# Fitting a helical minibinder to a DUF7344 protein

A tryptophan, with its broad, flat indole ring, sits on a helix near the start of our target, a DUF7344 domain-containing protein from Halobacteria. Its intended partner is a helical minibinder of 91 residues.

Target sequence: MQDADIWQSVSKALGDKTRRRVLVALLELPNPDDTLSVPEDVDAGDRDETALETALYHNHLPLLEQAGYIRWDRDAGRVGVGDAFEEIRPVLRLLHDNRADLPDDWV

Starting binder sequence: SKSLKNILKGLGEILKMIVGFEIPEEEFEEGVDDPDFDPEEFAKNLKKRLKKFKKKNPEITESLLKMLEELVDYLMEEVKKELEKEKKAKQ

Folding the sequences together gives this model.
């Protein structure tokens, strides 16, 4: 894929509830070197854990990794902020700071 | 340019995701291809349409509308930056 426009990439990443959960969890990490354990740290208990893990590994994490928003250690099940995370952070921060006004299924 | 169109398409997709507000794709393409394209005027018109959309959709609060308007302003600043890059590239 050619180096795509930042904002089209941002909108695609934000287009799915599970991807939003991953990104928000990363946004909330106290240290940028910290990582998430997936699926555990993004499992809100609203769907089957096996289905969530399958969707993360097959679809969502590859998409976020290809956009550069995450670093993903597939074998360890660890996810950290990627080199391009700063491209999505301002929009993500704005939406998350106002989450009380967003639809219930935002994350 | 292609970059400007992609910024505006990204904005449109985000608004659709959050509240179901749709901008026809041809509005992005026609506006950006206009040599008189003005990001401030585009943002003003888009915010006006969001206010009309809120009137039709009572689940949208004033706080959410304000946040959407801030998003519009934020992305129009990115459009302005891209226009300045294009001017410099022609020097």
């Amino acid at each position: 894929m050619q180096d795509a426009d930042i904002w089209q990439s941002v909108s695609k990443a934000l287009g799915d509830k599970t991807r939003r959960r991953v990104l928000v969890a990363l946004l909330e990490l106290p240290n940028p070197d910290d990582t998430l354990s997936v699926p555990e740290d993004v499992d809100a208990g609203d769907r089957d854990e096996t289905a969530l893990e399958t969707a993360l590994y097959h679809n969502h994490l590859p998409l976020l990794e290809q956009a550069g928003y995450i670093r993903w250690d597939r074998d360890a099940g660890r996810v950290g902020v990627g080199d391009a995370f700063e491209e999505i952070r301002p929009v993500l921060r704005l939406l998350h700071d106002n989450r009380a006004d967003l639809p219930d299924d935002w994350v | 340019s292609k970059s400007l169109k992609n910024i505006l398409k990204g904005l449109g997709e985000i608004l659709k995701m959050i509240v179901g507000f749709e901008i026809p794709e041809e509005e992005f393409e026609e506006g950006v291809d206009d040599p008189d394209f003005d990001p401030e005027e585009f943002a003003k018109n888009l915010k006006k349409r969001l206010k009309k959309f809120k009137k039709k959709n009572p689940e949208i609060t004033e706080s959410l509308l304000k946040m959407l308007e801030e998003l519009v302003d934020y992305l129009m600043e990115e459009v302005k930056k891209e226009l300045e890059k294009e001017k410099k590239a022609k020097q």

Every structure and binding effect here is computed, presumably a fair guess but never a measurement. Each trial mutates the binder and compares it with the baseline, the best design so far. Mutations carry forward only when the variant becomes the new baseline.

## Helix 1 and the surface around target Trp7

Trial 1 makes Gly10→Leu in helix 1. The variant is predicted to bind far more strongly than the starting design, which has no dependable position on the target. Leu10 rests against target Trp7, Val10 and Ser11. Leucine probably supplies a nonpolar surface that glycine lacks, and it may also steady the helix. This becomes the baseline.

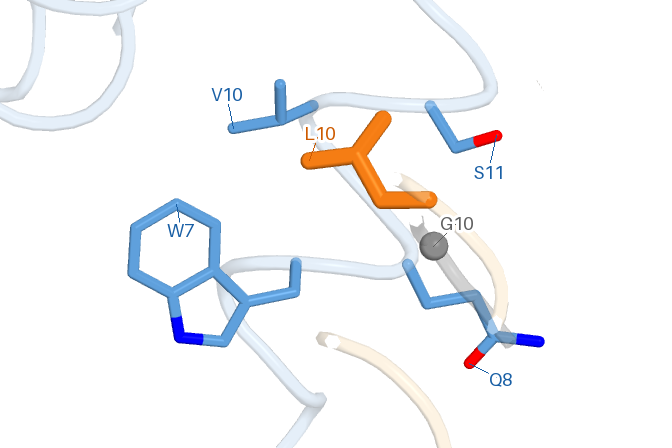
Gly10→Leu beside target Trp7, Gln8, Val10 and Ser11, with the old residue gray, the new one orange and the target's residues blue. The close-ups each come from a single predicted structure, whose polar contacts are dashed; the discussion ignores those that don't recur across predictions.

In trial 2, predicted binding after Asn6→Gln, Leu64→Arg and Leu71→Met is far weaker. In the baseline, Asn6 hydrogen-bonds to target Asp5 and touches Trp7, while binder Leu64 and Leu71 meet target Asp101 and Leu94, respectively. The variant cannot be placed reliably, so we cannot tell which change matters.

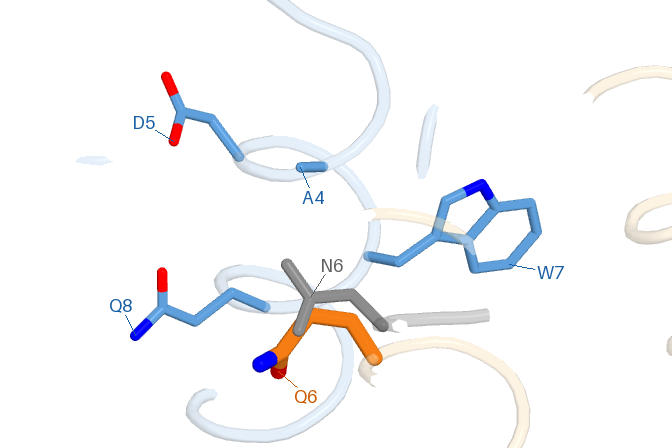
Asn6→Gln beside target Ala4, Asp5, Trp7 and Gln8.

Trial 3 alters the binder by Lys2→Ile, Ile7→Asn, Leu10→Phe and Glu13→Met. Its modelled grip loosens greatly, and no clear binding arrangement remains. Ile7 and Leu10 originally lie against target Trp7, and Glu13 hydrogen-bonds to target Ser11. A polar asparagine, a bulkier phenylalanine or the loss of glutamate's carboxylate could each be responsible.

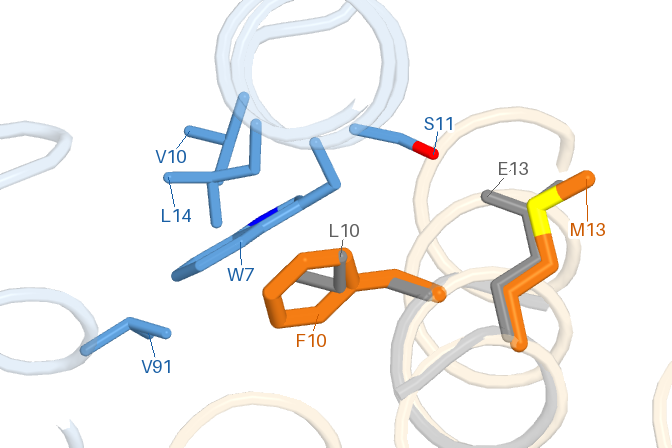
Leu10→Phe and Glu13→Met laid onto the baseline's pose, near target Trp7, Val10 and Ser11.

## Helix 4 and the ends of the site

Trial 4 introduces Leu46→Ile, Phe53→Tyr and Met67→Leu. In the prediction, this variant seems to bind about as strongly as the baseline. The helix 3 positions, 46 and 53, make no lasting target contact. In helix 4, residue 67 keeps target Leu94 and Asn98 and trades Leu95 for Leu102, plausibly an even nonpolar exchange. Binder Thr61 also loses its hydrogen bond to target Asp101. The baseline stays.

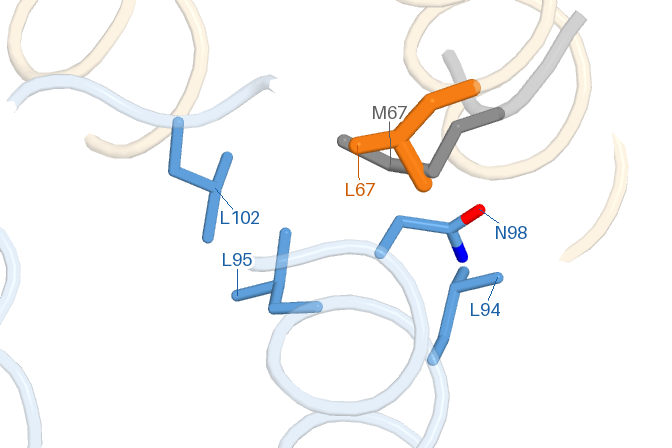
Met67→Leu among target Leu94, Leu95, Asn98 and Leu102.

In trial 5, computed binding after Lys2→Ile, Ser3→Ala, Glu70→Lys and Glu78→Gln is stronger. Ile2 now grazes target Ala4, while residue 3 gives up a hydrogen bond to target Asp5. Residues 70 and 78 still meet target Leu94 and Trp7, respectively. These contacts do not explain the gain, though a less negative helix 4 may suit this acidic target. All four mutations enter the baseline.

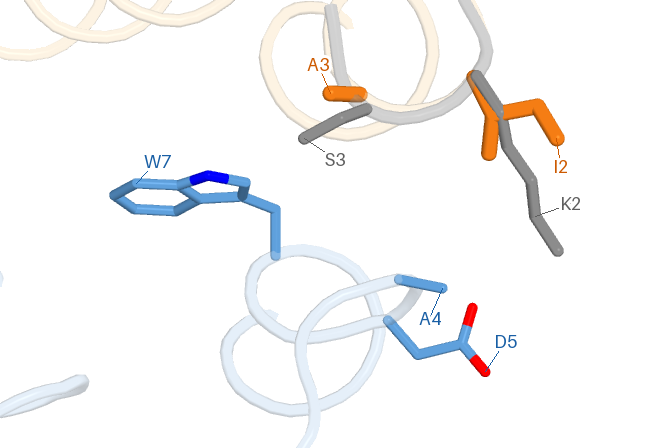
Ser3→Ala and Lys2→Ile near target Ala4, Asp5 and Trp7.

## Between target Trp7 and Trp106

Trial 6 changes the binder by Leu10→Tyr, Met17→Asp and Gln78→Val. Its predicted hold becomes much looser, with no trustworthy placement. In the baseline, Leu10 and Gln78 touch target Trp7, and Met17 touches target Trp106. Tyrosine may crowd its site, aspartate is costly to bury against a ring, and valine tends to destabilize helices.

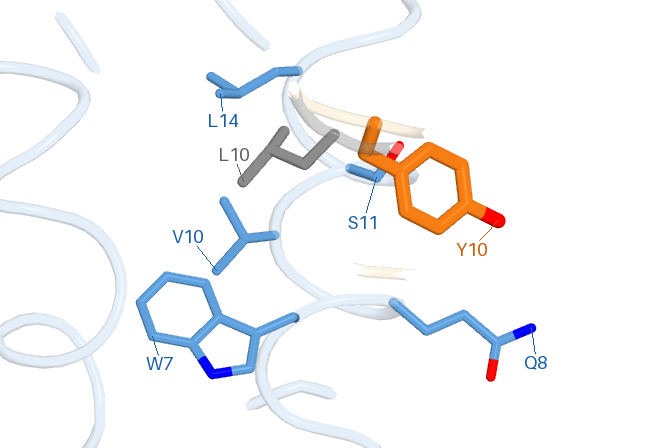
Leu10→Tyr laid onto the baseline's pose, near target Trp7, Val10 and Ser11.

Trial 7 combines Ile7→Tyr, Glu13→Leu and Gln78→Met. The variant is expected to bind far less strongly than the baseline, and its position is uncertain. Leucine cannot reproduce the hydrogen bond from Glu13 to target Ser11. Replacing Ile7 and Gln78 may also disturb the fit around target Trp7, which both contact.

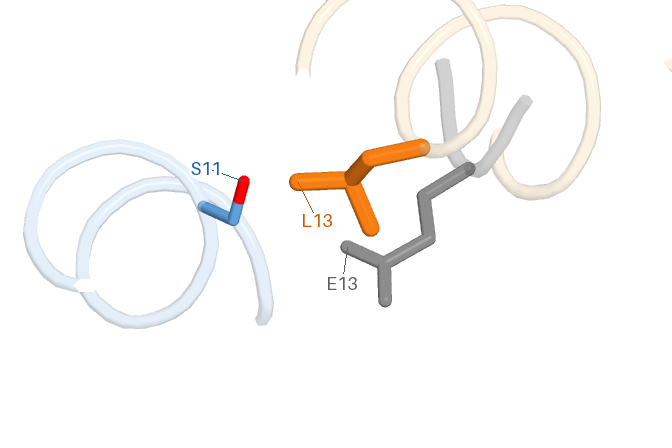
Glu13→Leu beside target Ser11.

In trial 8, modelled binding after Ile18→Phe, Leu71→Met, Tyr74→Met and Glu82→Trp is much weaker. Beforehand, Ile18 nestles against target Leu102, Pro103 and Trp106, and Tyr74 covers target Pro90 and Val91. Binder Leu71 and Glu82 make only glancing contacts. The variant has no convincing placement, perhaps because a ring crowds position 18 or is missed at 74.

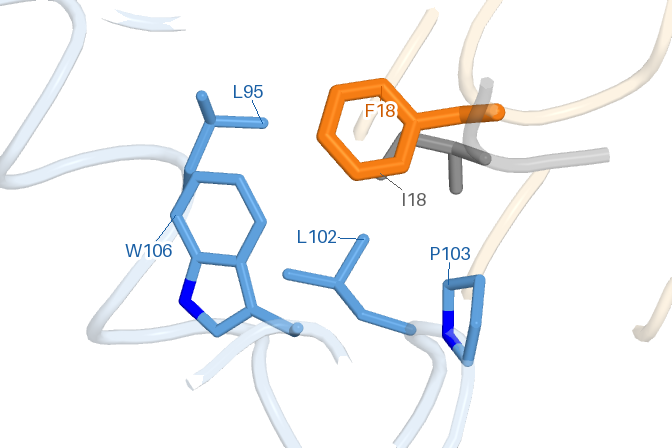
Ile18→Phe among target Leu95, Leu102, Pro103 and Trp106.

Trial 9 alters the binder by Met17→Asn alone. Its computed grip loosens sharply. Methionine lies against target Trp106, whereas asparagine only brushes it. With a single mutation, we can assign the effect to this position: the indole probably needs a long, nonpolar partner, and asparagine is both shorter and polar.

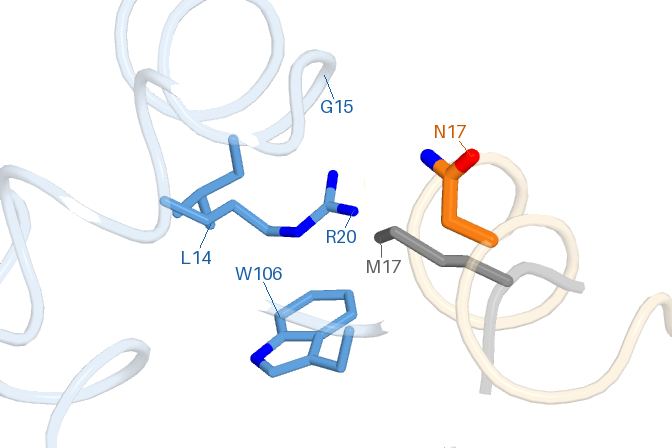
Met17→Asn near target Leu14, Gly15, Arg20 and Trp106.

Trial 10 makes Asn6→Glu, Gly12→Ala and Ile14→Leu in helix 1. The variant is predicted to bind more strongly than the baseline. Residue 6 shifts from target Trp7 to Ala4 and Gln8. Binder residue 14 adds target Trp106 to its faint contacts with Val91 and Leu95. Ala12 has no regular partner, though alanine may stabilize the helix.

Elsewhere, binder Met17 gains target Gly15, Met67 trades target Leu95 for Leu102, Ile18 loses target Pro103, and Thr61 loses its hydrogen bond to target Asp101. No single mutation can take the credit, and all three join the baseline.

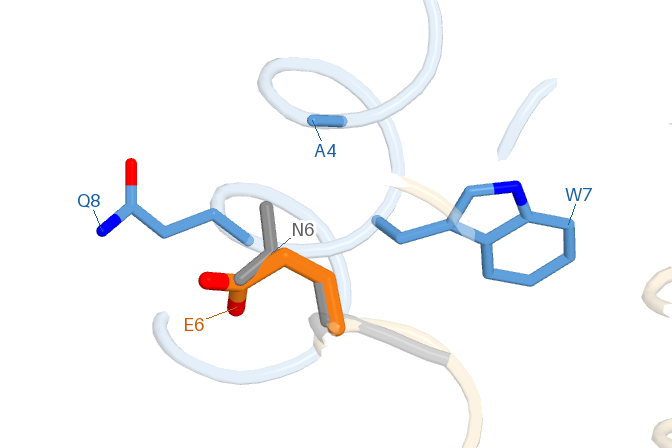
Asn6→Glu beside target Ala4, Trp7 and Gln8.

In trial 11, expected binding after Ala3→Met, Glu6→Phe and Ile18→Val is far weaker, and the complex is poorly defined. Ala3 originally sits against target Asp3 and Ala4, and Glu6 against target Ala4 and Gln8, where larger nonpolar groups may fit badly. Valine also shortens the side chain that reaches target Leu102 and Trp106.

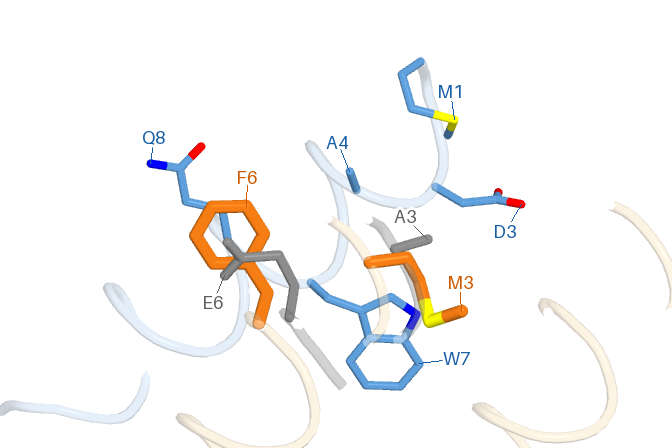
Glu6→Phe and Ala3→Met near target Asp3, Ala4, Trp7 and Gln8.

## The patch around target Leu94 and the supporting helices

Trial 12 changes the binder by Phe28→Tyr, Gly31→Val and Lys70→Glu. Its predicted grip loosens. Residues 28 and 31, in helix 2, have no consistent target contact, and residue 70 skims target Leu94 and Asn98 either way. Binder Met67 even regains target Leu95, so contacts offer little explanation. Together with trial 5, this hints that lysine suits position 70 better than glutamate, but neither trial isolates it.

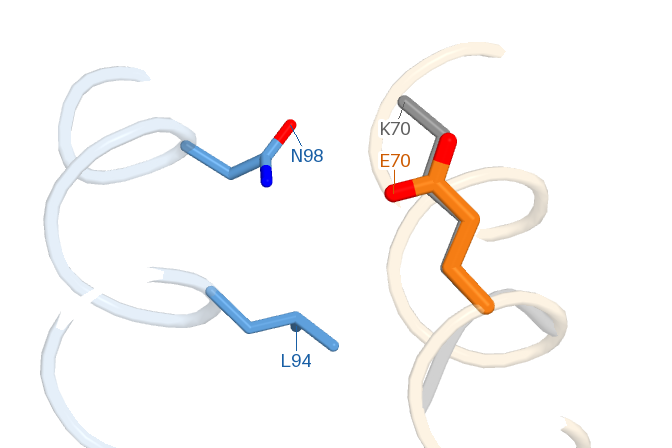
Lys70→Glu beside target Leu94 and Asn98.

Trial 13 introduces Ala3→Ser, Leu10→Gly, Tyr74→Ile and Ala89→Lys. As modelled, the variant binds far less strongly than the baseline and finds no settled position. It reverses trial 1, removing the side chain that meets target Trp7, Val10 and Ser11, which may be explanation enough. Losing the ring over target Pro90 and Val91 could add to the cost.

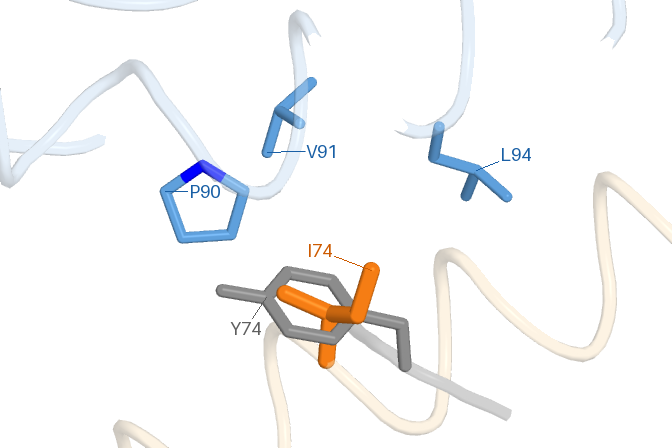
Tyr74→Ile near target Pro90, Val91 and Leu94.

In trial 14, predicted binding after Leu46→Ile, Phe53→Tyr and Lys90→Asn is about the same. None of these binder positions holds a target contact before or after. As in trial 4, the conservative helix 3 changes appear to be tolerated, and the baseline stays.

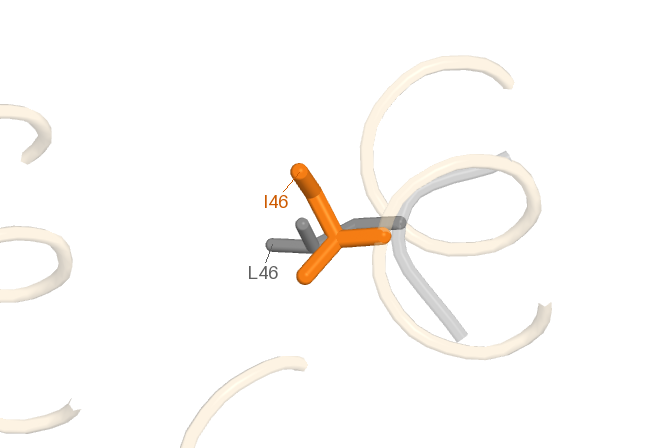
Leu46→Ile, with no target residue close enough to be drawn.

## The rim at target Asp3 and the faces of helices 1 and 4

Trial 15 alters the binder by Glu6→Asp, Leu64→Phe, Leu75→Ile and Glu82→Ile. Its modelled hold is greatly loosened, leaving no reliable arrangement. Removing Glu82 should relieve repulsion from nearby target Asp3, but any benefit is outweighed. The cost may lie in shortening residue 6 beside target Ala4 and Gln8, enlarging residue 64 against target Asp101, or reshaping residue 75 against target Trp7.

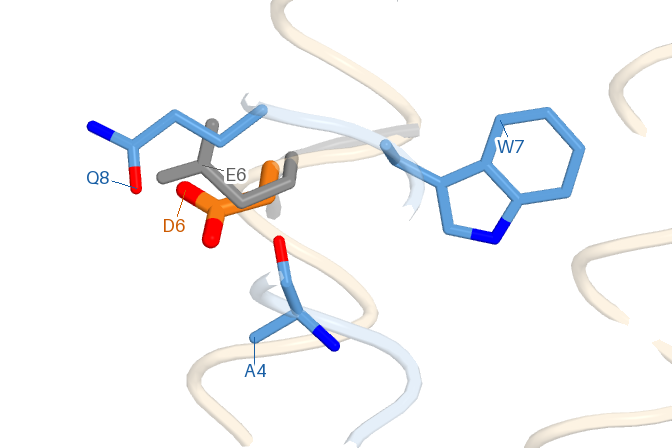
Glu6→Asp beside target Ala4, Trp7 and Gln8.

Trial 16 combines Ala3→Lys, Glu6→Leu, Gln78→Leu and Glu82→Asn. The variant is computed to bind much less strongly than the baseline, and where it sits is unclear. Residues 3 and 82 both border target Asp3, so their charge changes look helpful on paper. However, lysine may be too large, and leucines may poorly replace the polar residues beside target Gln8 and Trp7.

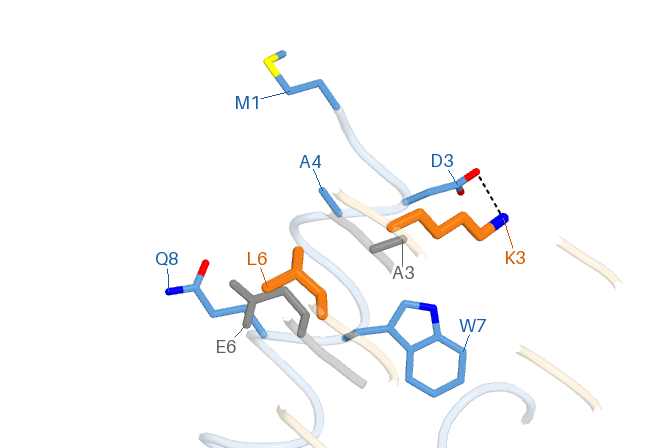
Ala3→Lys and Glu6→Leu near target Asp3, Ala4, Trp7 and Gln8.

In trial 17, expected binding after Leu10→Phe, Met67→Phe, Tyr74→Ser and Lys85→Arg is far weaker, with no credible placement. In the baseline, Met67 meets target Asn98 and Leu102, Tyr74 covers target Pro90 and Val91, and Lys85 forms a salt bridge with target Asp3. As in trials 3 and 6, a ring at position 10 may be too bulky beside target Trp7, although it is never tested alone.

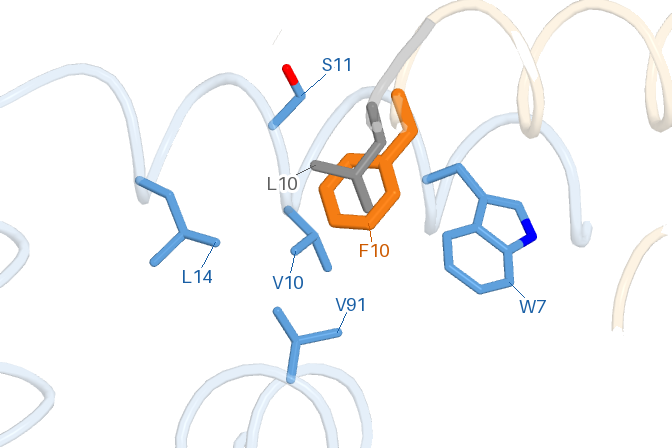
Leu10→Phe among target Trp7, Val10, Ser11, Leu14 and Val91.

Trial 18 changes the binder by Glu13→Lys, Ile18→Leu, Lys70→His and Leu75→Val. Its predicted grip is much looser. Lys13 still hydrogen-bonds to target Ser11, now through that residue's backbone, and Leu18 keeps target Leu102 and Trp106. However, Val75 no longer reaches target Trp7, His70 loses a light touch on target Asn98, and Met17 loses target Gly15. Thinner packing around Trp7 is one plausible cause.

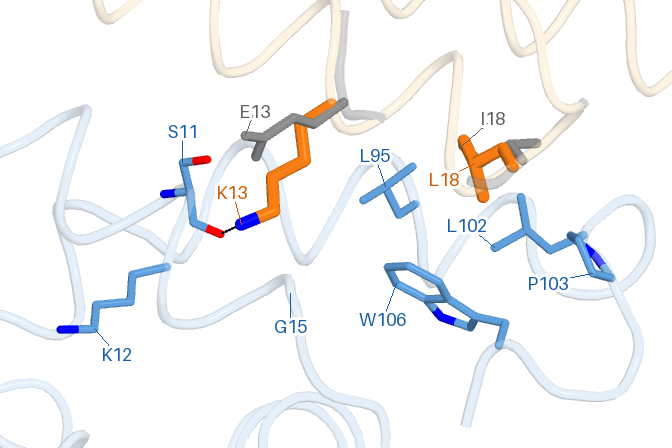
Ile18→Leu and Glu13→Lys near target Ser11, Gly15, Leu102 and Trp106.

## The whole interface

The best design is the baseline from trial 10, predicted to bind far more strongly than the start, through a well-defined interface. It carries Lys2→Ile, Ser3→Ala, Asn6→Glu, Gly10→Leu, Gly12→Ala, Ile14→Leu, Glu70→Lys and Glu78→Gln.

Final binder sequence: SIALKEILKLLAELLKMIVGFEIPEEEFEEGVDDPDFDPEEFAKNLKKRLKKFKKKNPEITESLLKMLEKLVDYLMEQVKKELEKEKKAKQ

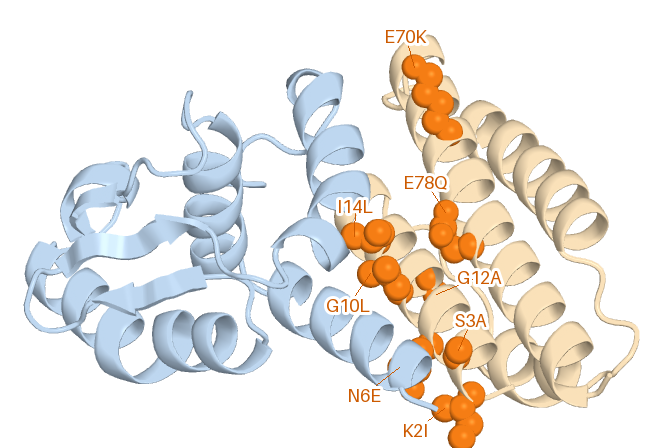
The final complex, with the target pale blue, the binder pale orange and side chains that differ from the start as orange spheres.

The predictions favor a binder whose helices 1 and 4 surround target Trp7, using aliphatic Ile7, Leu10 and Leu75 together with Gln78. Further along, nonpolar Met17 and Ile18 meet target Trp106. Leucine at 10 and methionine at 17 have the clearest support, because single mutations isolate them. The other preferences are inferred from contacts and grouped mutations.

On helix 4, the favored design lays largely nonpolar Met67, Leu71 and Tyr74 across the target surface from Leu102 to Pro90. Polar side chains complete the fit: Glu13 hydrogen-bonds to target Ser11, Ser63 hydrogen-bonds to target Asp101, and Lys85 pairs with target Asp3. A small residue at binder position 3, glutamate at 6 and lysine at 70 accompany predicted gains.

The predictions argue against glycine at 10 and a short polar residue at 17. More tentatively, they disfavor aromatic rings at 10, bulk at 3, replacing Glu13, and trimming Tyr74 or Leu75.